# Side-chain requirements of a minibinder against KaiB

An isoleucine in a loop of KaiB, the middle one of three in a row, offers a binder both a hydrophobic side chain to enclose and a backbone to hydrogen-bond with. This circadian clock protein, from a Deltaproteobacteria bacterium, is the target of a 94-residue minibinder. All structures and binding outcomes here are computed predictions, not measurements.

Target sequence: MKPSKNSPATACEPFKFILFVAGQELNSVLAGENLRRLCQEHLPGRHSIEIIDVFQNMEIAFKNNIIITPTLIKVAPDPTVTIFGNLSDSKKLMHVLRP

Starting binder: GEKTLTITATIKGNKITLKARDNDGNEVEVEIEFDPDDFNEETREEIIRYMREKARPIREFVKKLLAEGAKIKQTITKEDAKGKGIAPVFFFVQ

Predicted complex (target, then binder):
Amino acid sequence: MKPSKNSPATACEPFKFILFVAGQELNSVLAGENLRRLCQEHLPGRHSIEIIDVFQNMEIAFKNNIIITPTLIKVAPDPTVTIFGNLSDSKKLMHVLRP
Amino acid sequence: GEKTLTITATIKGNKITLKARDNDGNEVEVEIEFDPDDFNEETREEIIRYMREKARPIREFVKKLLAEGAKIKQTITKEDAKGKGIAPVFFFVQ
């Protein structure tokens, strides 16, 4: 048995994002819309997005040290990266997509 | 060099202290009185509005530094051994 498992290039690990938002607040809505648009444009079929409303999930937000929203965390692939704001400036996210 | 911003929320009893500090020594701090037992489905919108208004100085400071490209670190600290519930310390930025 040898570890000749597929390299990352063969199966392309998807980008996994968690976006912490506050209900239907404008910047939270914009962050979600911008994130979905940019991921579909640059990572079609290679991403997942989980949106967590901090007021419905306060323990999760607390454990993740979420004080401000929107806060985006790229949890995969390594390294973990955190981005703040409504993502209207796509440069922040694009930097994360192109290490 | 690189502009940085540290935001801390310290929760002790019914008091939340929000502090934001940049790497040039500029600092903003607010204290917010909030009883977690008051937070429920009926009071949700009112309490969110209250917290948002109380945190306005922090929010404006953070918005300015984000526009300047600051890297942000956020930390929540709970200082009493028997804190009840989790305070809604969240606020919105651009």

That isoleucine, target Ile67, is surrounded by binder Ile7, Ala9, Gln74, Ile76, Phe90 and Phe91. Target Phe55, Met58, Phe62, Ile68 and Phe84 extend the hydrophobic surface. Each trial edits the running best, initially the starting binder.

## 1. Ile76→Val

With Ile76→Val, the binder is expected to bind less tightly. In strand 4, valine keeps the contacts with target Phe62, Asn65 and Ile67, but binder Phe90 loses target Met58. The shorter side chain may fill the interface less well.

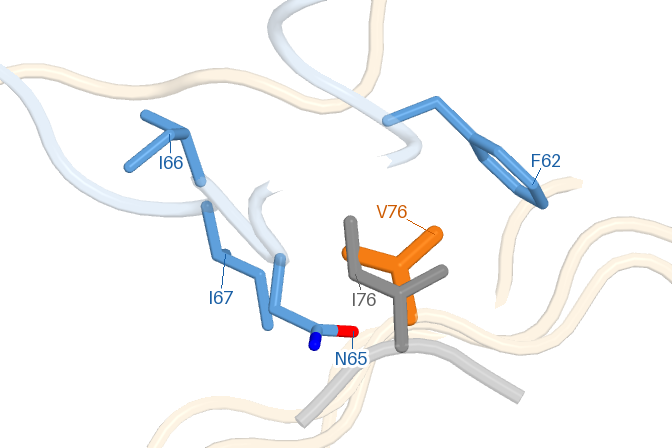
Ile76→Val, with the old side chain gray, the new one orange, and target Phe62, Asn65, Ile66 and Ile67 blue. Here and below, any dashes link polar atoms that lie close in one sampled model; the discussion ignores those that don't recur across predictions.

## 2. Ala9→Ile

After Ala9→Ile, predicted affinity falls sharply. Alanine in strand 1 rests against target Ile67, whereas the variant cannot be placed reliably. There is probably no room for a branched side chain.

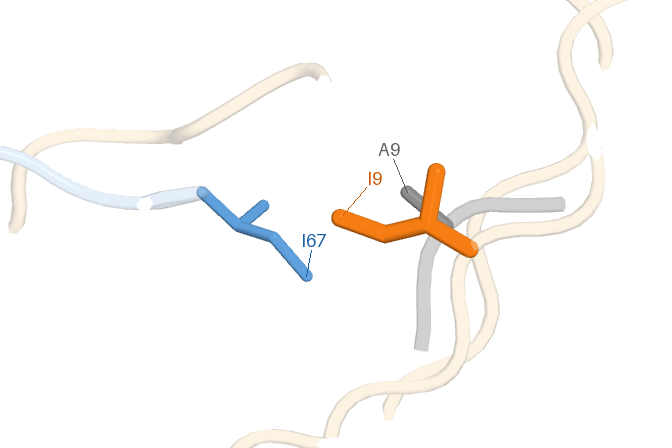
Ala9→Ile overlaid on the earlier pose, beside target Ile67.

## 3. Arg44→Asp

Introducing Arg44→Asp greatly decreases modelled affinity. Arginine in helix 1 lies against target Phe55 and hydrogen-bonds to its backbone; with aspartate, no dependable complex emerges. Repulsion from nearby target Asp53 is one possible cause.

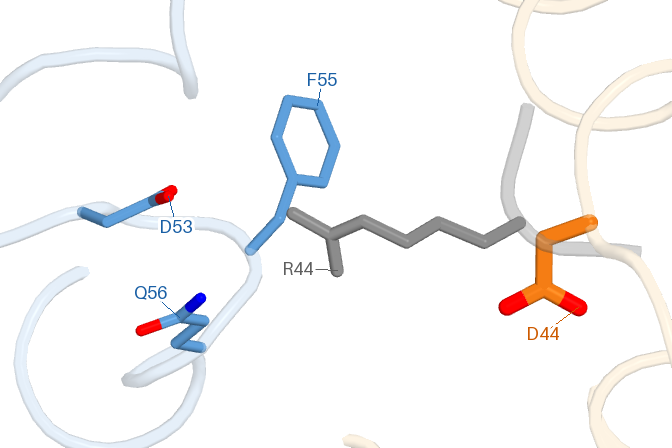
Arg44→Asp overlaid on the earlier pose, with target Asp53, Phe55 and Gln56.

## 4. Ile86→Asn

With Ile86→Asn, the binder is expected to bind about as tightly. This loop position exchanges packing against target Met58 and Phe62 for glancing contact with Met58 and Glu59, suggesting that the packing contributes little. The starting binder remains the running best.

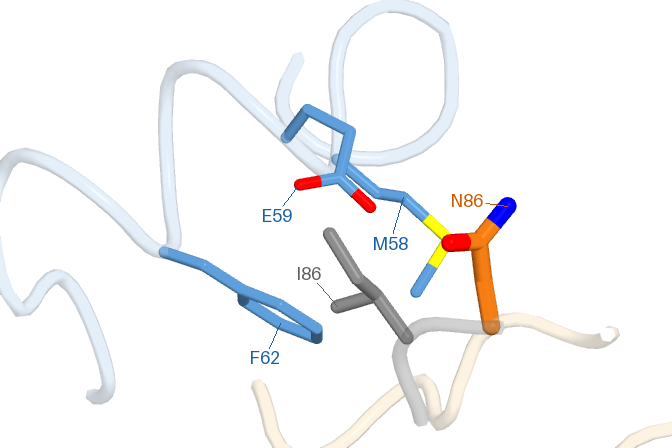
Ile86→Asn beside target Met58, Glu59 and Phe62.

## 5. Ala9→Met/Gln74→Phe

After Ala9→Met/Gln74→Phe, predicted affinity drops steeply, and the binding geometry becomes uncertain. Gln74 in strand 4 hydrogen-bonds to the backbone of target Ile67 and Ile68, which a phenyl ring cannot do. Methionine may also crowd Ile67, so either edit could be responsible.

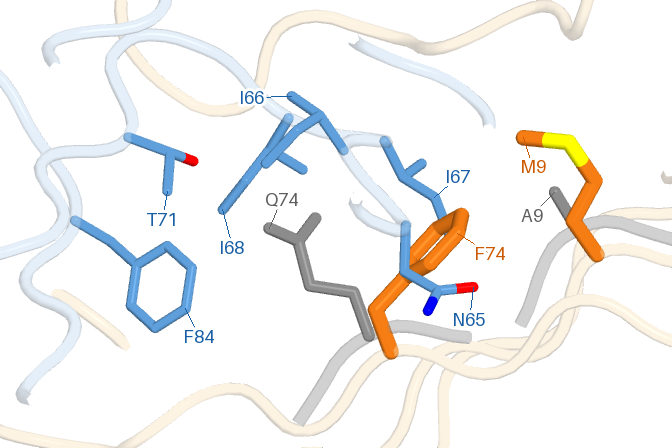
Ala9→Met/Gln74→Phe overlaid on the earlier pose, near target Ile66, Ile67, Ile68 and Phe84.

## 6. Ile72→Leu/Val89→Met

Introducing Ile72→Leu/Val89→Met decreases computed affinity. Leucine in strand 4 retains target Phe84 and adds Ile68, while the binder's loop position 89 shifts its faint contact from target Ile67 to Phe62. These contacts do not explain the decline.

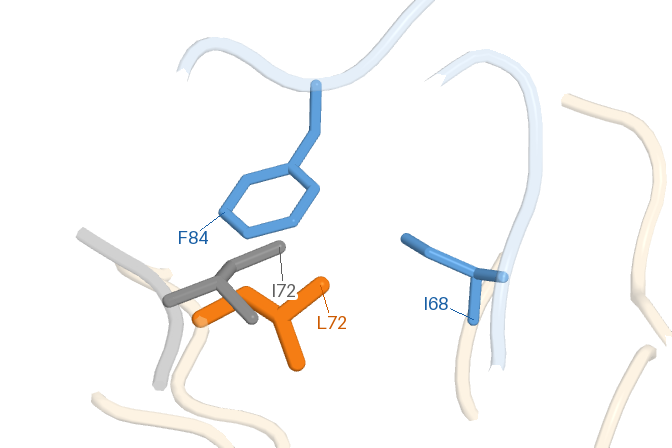
Ile72→Leu beside target Ile68 and Phe84.

## 7. Phe91→Leu

With Phe91→Leu, the binder is expected to bind more tightly, and this becomes the running best. The loop residue keeps its backbone hydrogen bonds to target Ile67 and Thr69 and its packing against Ile67, but releases Ile68. Binder Gln74 now reaches target Ile68, and binder Gln94 meets target Asn27. The smaller side chain may let its neighbours settle closer.

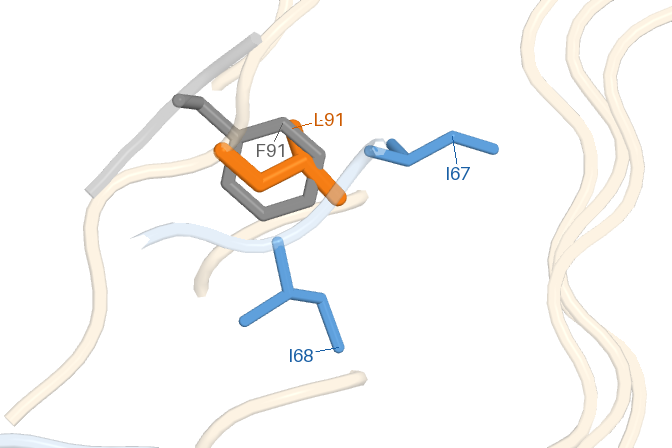
Phe91→Leu beside target Ile67 and Ile68.

## 8. Ile7→Val/Phe92→Glu

After Ile7→Val/Phe92→Glu, predicted affinity rises greatly, and both edits are carried forward. Valine in strand 1 keeps target Ile67 but gives up Ile68. In the loop, glutamate leaves target Ala22 and Phe55, retaining only Glu25. Binder Arg44 recovers its bond to the target Phe55 backbone, and binder Gln74 shifts its packing from target Ile68 to Asn65 and Ile66.

Two neighbouring glutamates offer no obvious advantage, so the benefit may come from the wider readjustment. Neither edit can be credited alone.

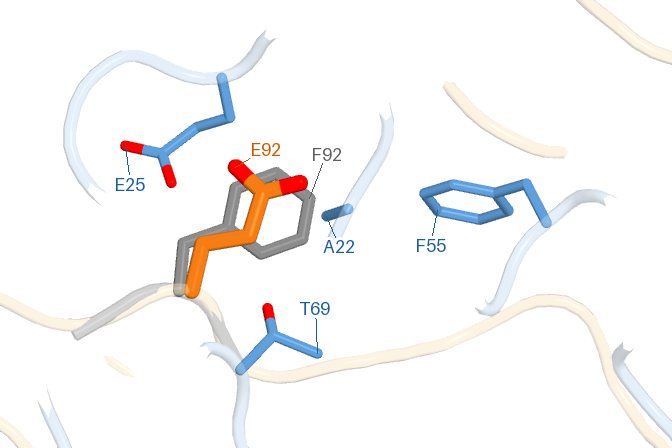
Phe92→Glu with target Ala22, Glu25, Phe55 and Thr69.

## 9. Leu18→Met/Thr75→Met

Introducing Leu18→Met/Thr75→Met leaves modelled affinity about the same, and neither edit is kept. Before and after, position 18 in strand 2 only grazes target Ile67, and position 75 in strand 4 grazes target Asn65 and Ile67. Both appear peripheral.

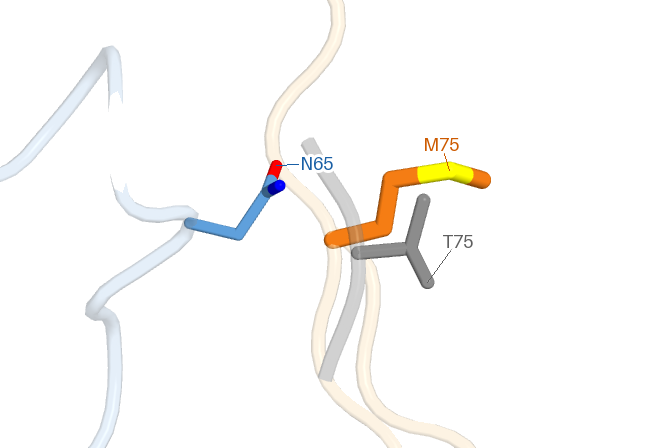
Thr75→Met beside target Asn65.

## 10. Ala87→Tyr

With Ala87→Tyr, binding is expected to be about as tight, so the running best stands. Like alanine, tyrosine at this loop position merely brushes target Met58 and Phe62, and its ring finds no new packing.

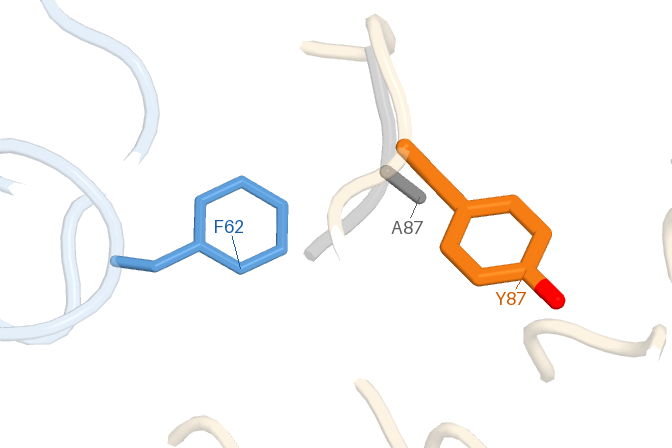
Ala87→Tyr beside target Phe62.

## 11. Pro88→Trp

After Pro88→Trp, predicted affinity decreases. The loop proline lightly touches target Phe55 and Met58, whereas tryptophan packs against Met58. However, binder Phe39 loses target Met58, binder Phe90 loses target Phe62, and a salt bridge between binder Lys84 and target Glu59 disappears. The bulky ring seems to gain its contact at its neighbours' expense.

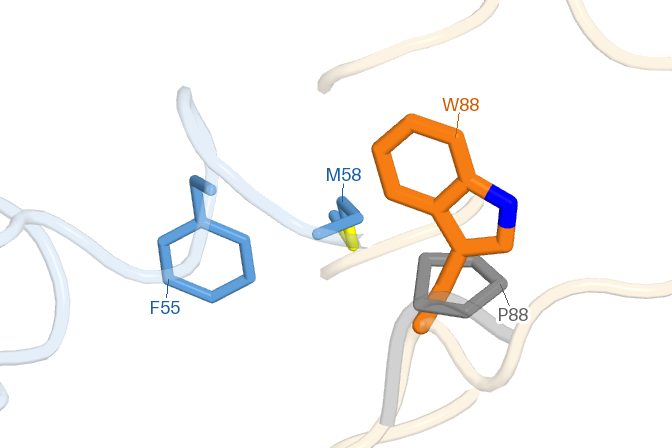
Pro88→Trp beside target Phe55 and Met58.

## 12. Arg44→Val/Ala87→Leu

Introducing Arg44→Val/Ala87→Leu leaves computed affinity essentially unchanged, and the pair is not adopted. Valine forfeits the hydrogen bond to target Phe55, while leucine adds only marginal contacts with target Ile66 and Ile67. Unless leucine compensates, arginine is dispensable, which suggests that aspartate itself caused the loss in trial 3.

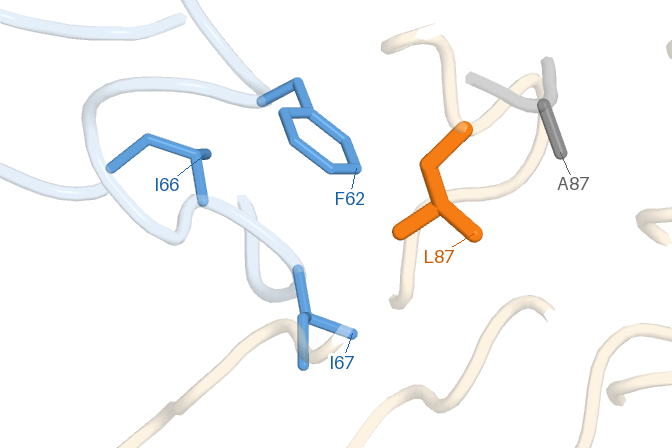
Ala87→Leu with target Phe62, Ile66 and Ile67.

## 13. Phe90→Tyr/Glu92→Lys

With Phe90→Tyr/Glu92→Lys, the binder is expected to bind far less tightly. Tyrosine keeps most of the loop phenylalanine's contacts but loses target Met58 and Phe62. Lysine gains a salt bridge with target Glu25 and a hydrogen bond to the Ala22 backbone, while binder Arg44 and Lys84 lose their polar links to the target. Burying a hydroxyl among hydrophobic residues may be costly, although the two edits are not tested separately.

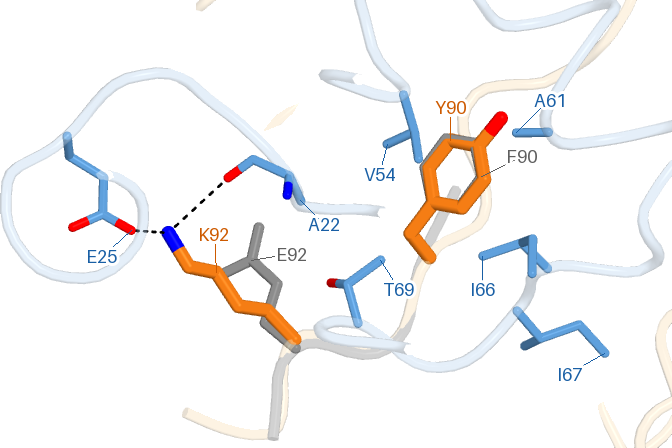
Phe90→Tyr/Glu92→Lys among target Ala22, Glu25, Val54, Ala61, Ile66 and Ile67.

## 14. Ile86→Glu

After Ile86→Glu, predicted affinity stays roughly level, and the running best is retained. Glutamate keeps target Met58 but loses Glu59 and Phe62, and binder Lys84 loses its salt bridge. This part of the interface apparently tolerates even a charge.

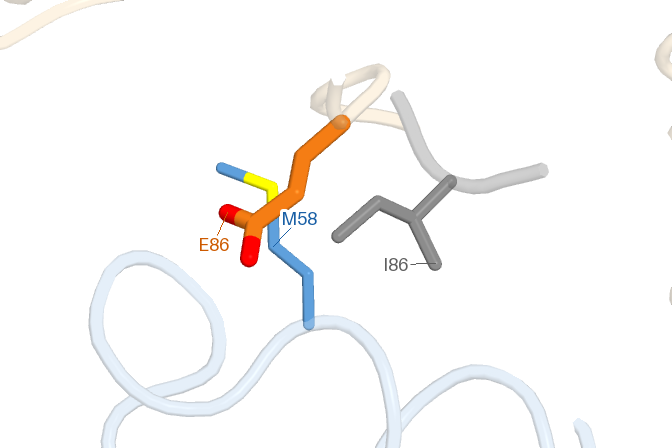
Ile86→Glu beside target Met58, with the old binder overlaid on the new pose.

## 15. Ile72→Trp

Introducing Ile72→Trp sharply decreases modelled affinity. Isoleucine fits against target Ile68 and Phe84, whereas the variant has no reliable bound arrangement. The indole ring is probably too large for that space.

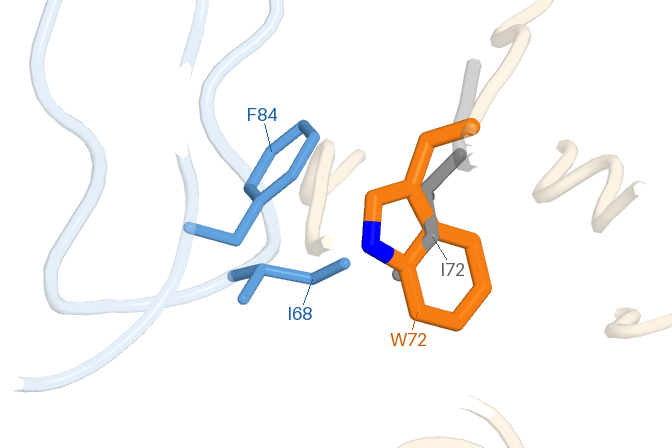
Ile72→Trp overlaid on the earlier pose, beside target Ile68 and Phe84.

## 16. Arg44→Lys/Ile86→Asn

With Arg44→Lys/Ile86→Asn, the binder is expected to bind about as tightly, and neither edit is kept. Lysine loses the bond to target Phe55 and finds no stable partner, while asparagine retains target Met58 and Phe62 but not Glu59. This agrees with the tolerance seen in trials 4 and 12.

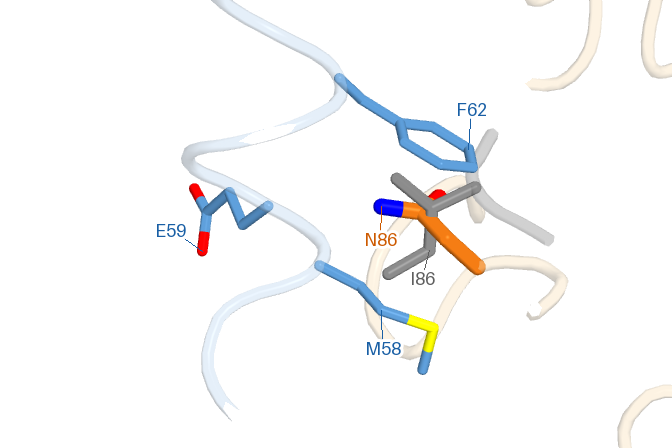
Ile86→Asn with target Met58, Glu59 and Phe62.

## 17. Gln74→Tyr/Val93→Ser

After Gln74→Tyr/Val93→Ser, predicted affinity falls steeply, with no trustworthy model of the complex. In the running best, Gln74 hydrogen-bonds to the backbone of target Asn65, Ile67 and Ile68, while loop residue Val93 covers target Ile68 and pairs with the Thr69 backbone. Tyrosine probably cannot reproduce glutamine's bonds, and serine offers less hydrophobic surface; either could matter.

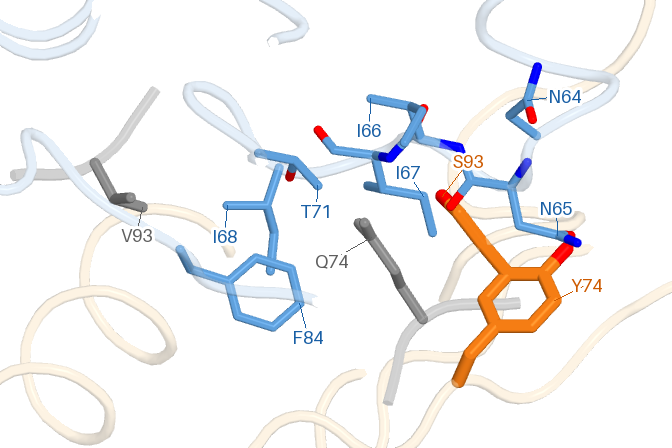
Gln74→Tyr/Val93→Ser overlaid on the earlier pose, near target Asn65, Ile67, Ile68 and Phe84.

## 18. Gln74→Asp/Val93→Phe

Introducing Gln74→Asp/Val93→Phe greatly decreases computed affinity, again leaving the binder's placement uncertain. Aspartate is shorter than glutamine and lacks its hydrogen-bond donor, while phenylalanine may crowd target Ile68. Their contributions cannot be separated.

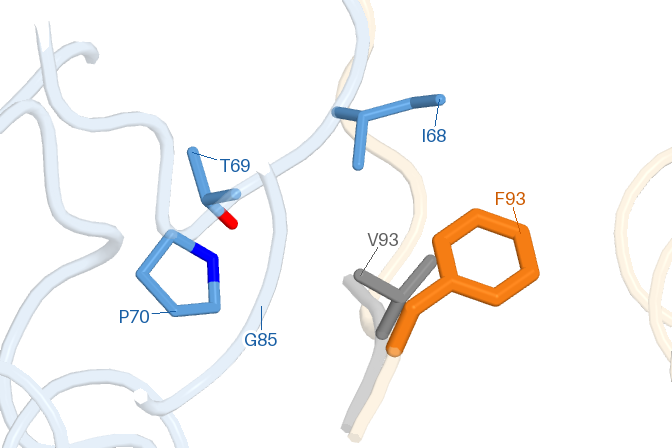
Val93→Phe with target Ile68, Thr69, Pro70 and Gly85.

## The final design and what the predictions favor

The best design comes from trial 8. It carries Ile7→Val/Phe91→Leu/Phe92→Glu and is predicted to bind far more tightly than the starting binder, through a confidently modelled interface.

Final binder: GEKTLTVTATIKGNKITLKARDNDGNEVEVEIEFDPDDFNEETREEIIRYMREKARPIREFVKKLLAEGAKIKQTITKEDAKGKGIAPVFLEVQ

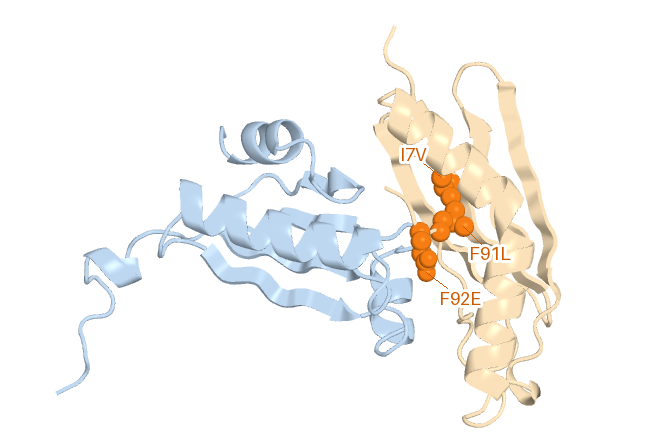
The final complex, with the target pale blue, the binder pale orange and the side chains that differ from the start as orange spheres.

The predictions favor a binder that hydrogen-bonds to the target backbone between Asn65 and Thr69 while enclosing Ile67 and Ile68. The bonds come from the binder's Gln74 side chain and the backbones of its Ile76, Leu91 and Val93. Every replacement of Gln74 fares much worse, although each comes with a second edit.

Around these bonds, the models favor compact aliphatic side chains on the binder: alanine at 9, isoleucine at 72 and 76, and leucine rather than phenylalanine at 91. Binder Phe90 spans the hydrophobic patch that includes target Val54, Phe55, Met58 and Phe62, and binder Val7 and Glu92 are supported as a pair. Positions 18, 75, 86 and 87 tolerate the substitutions tried, without benefit.

The predictions argue against added bulk at binder positions 9, 72 and 88, aspartate at 44, and tyrosine at 90 combined with lysine at 92. They favor preserving the close fit around the target's isoleucines over adding a large ring or an extra salt bridge.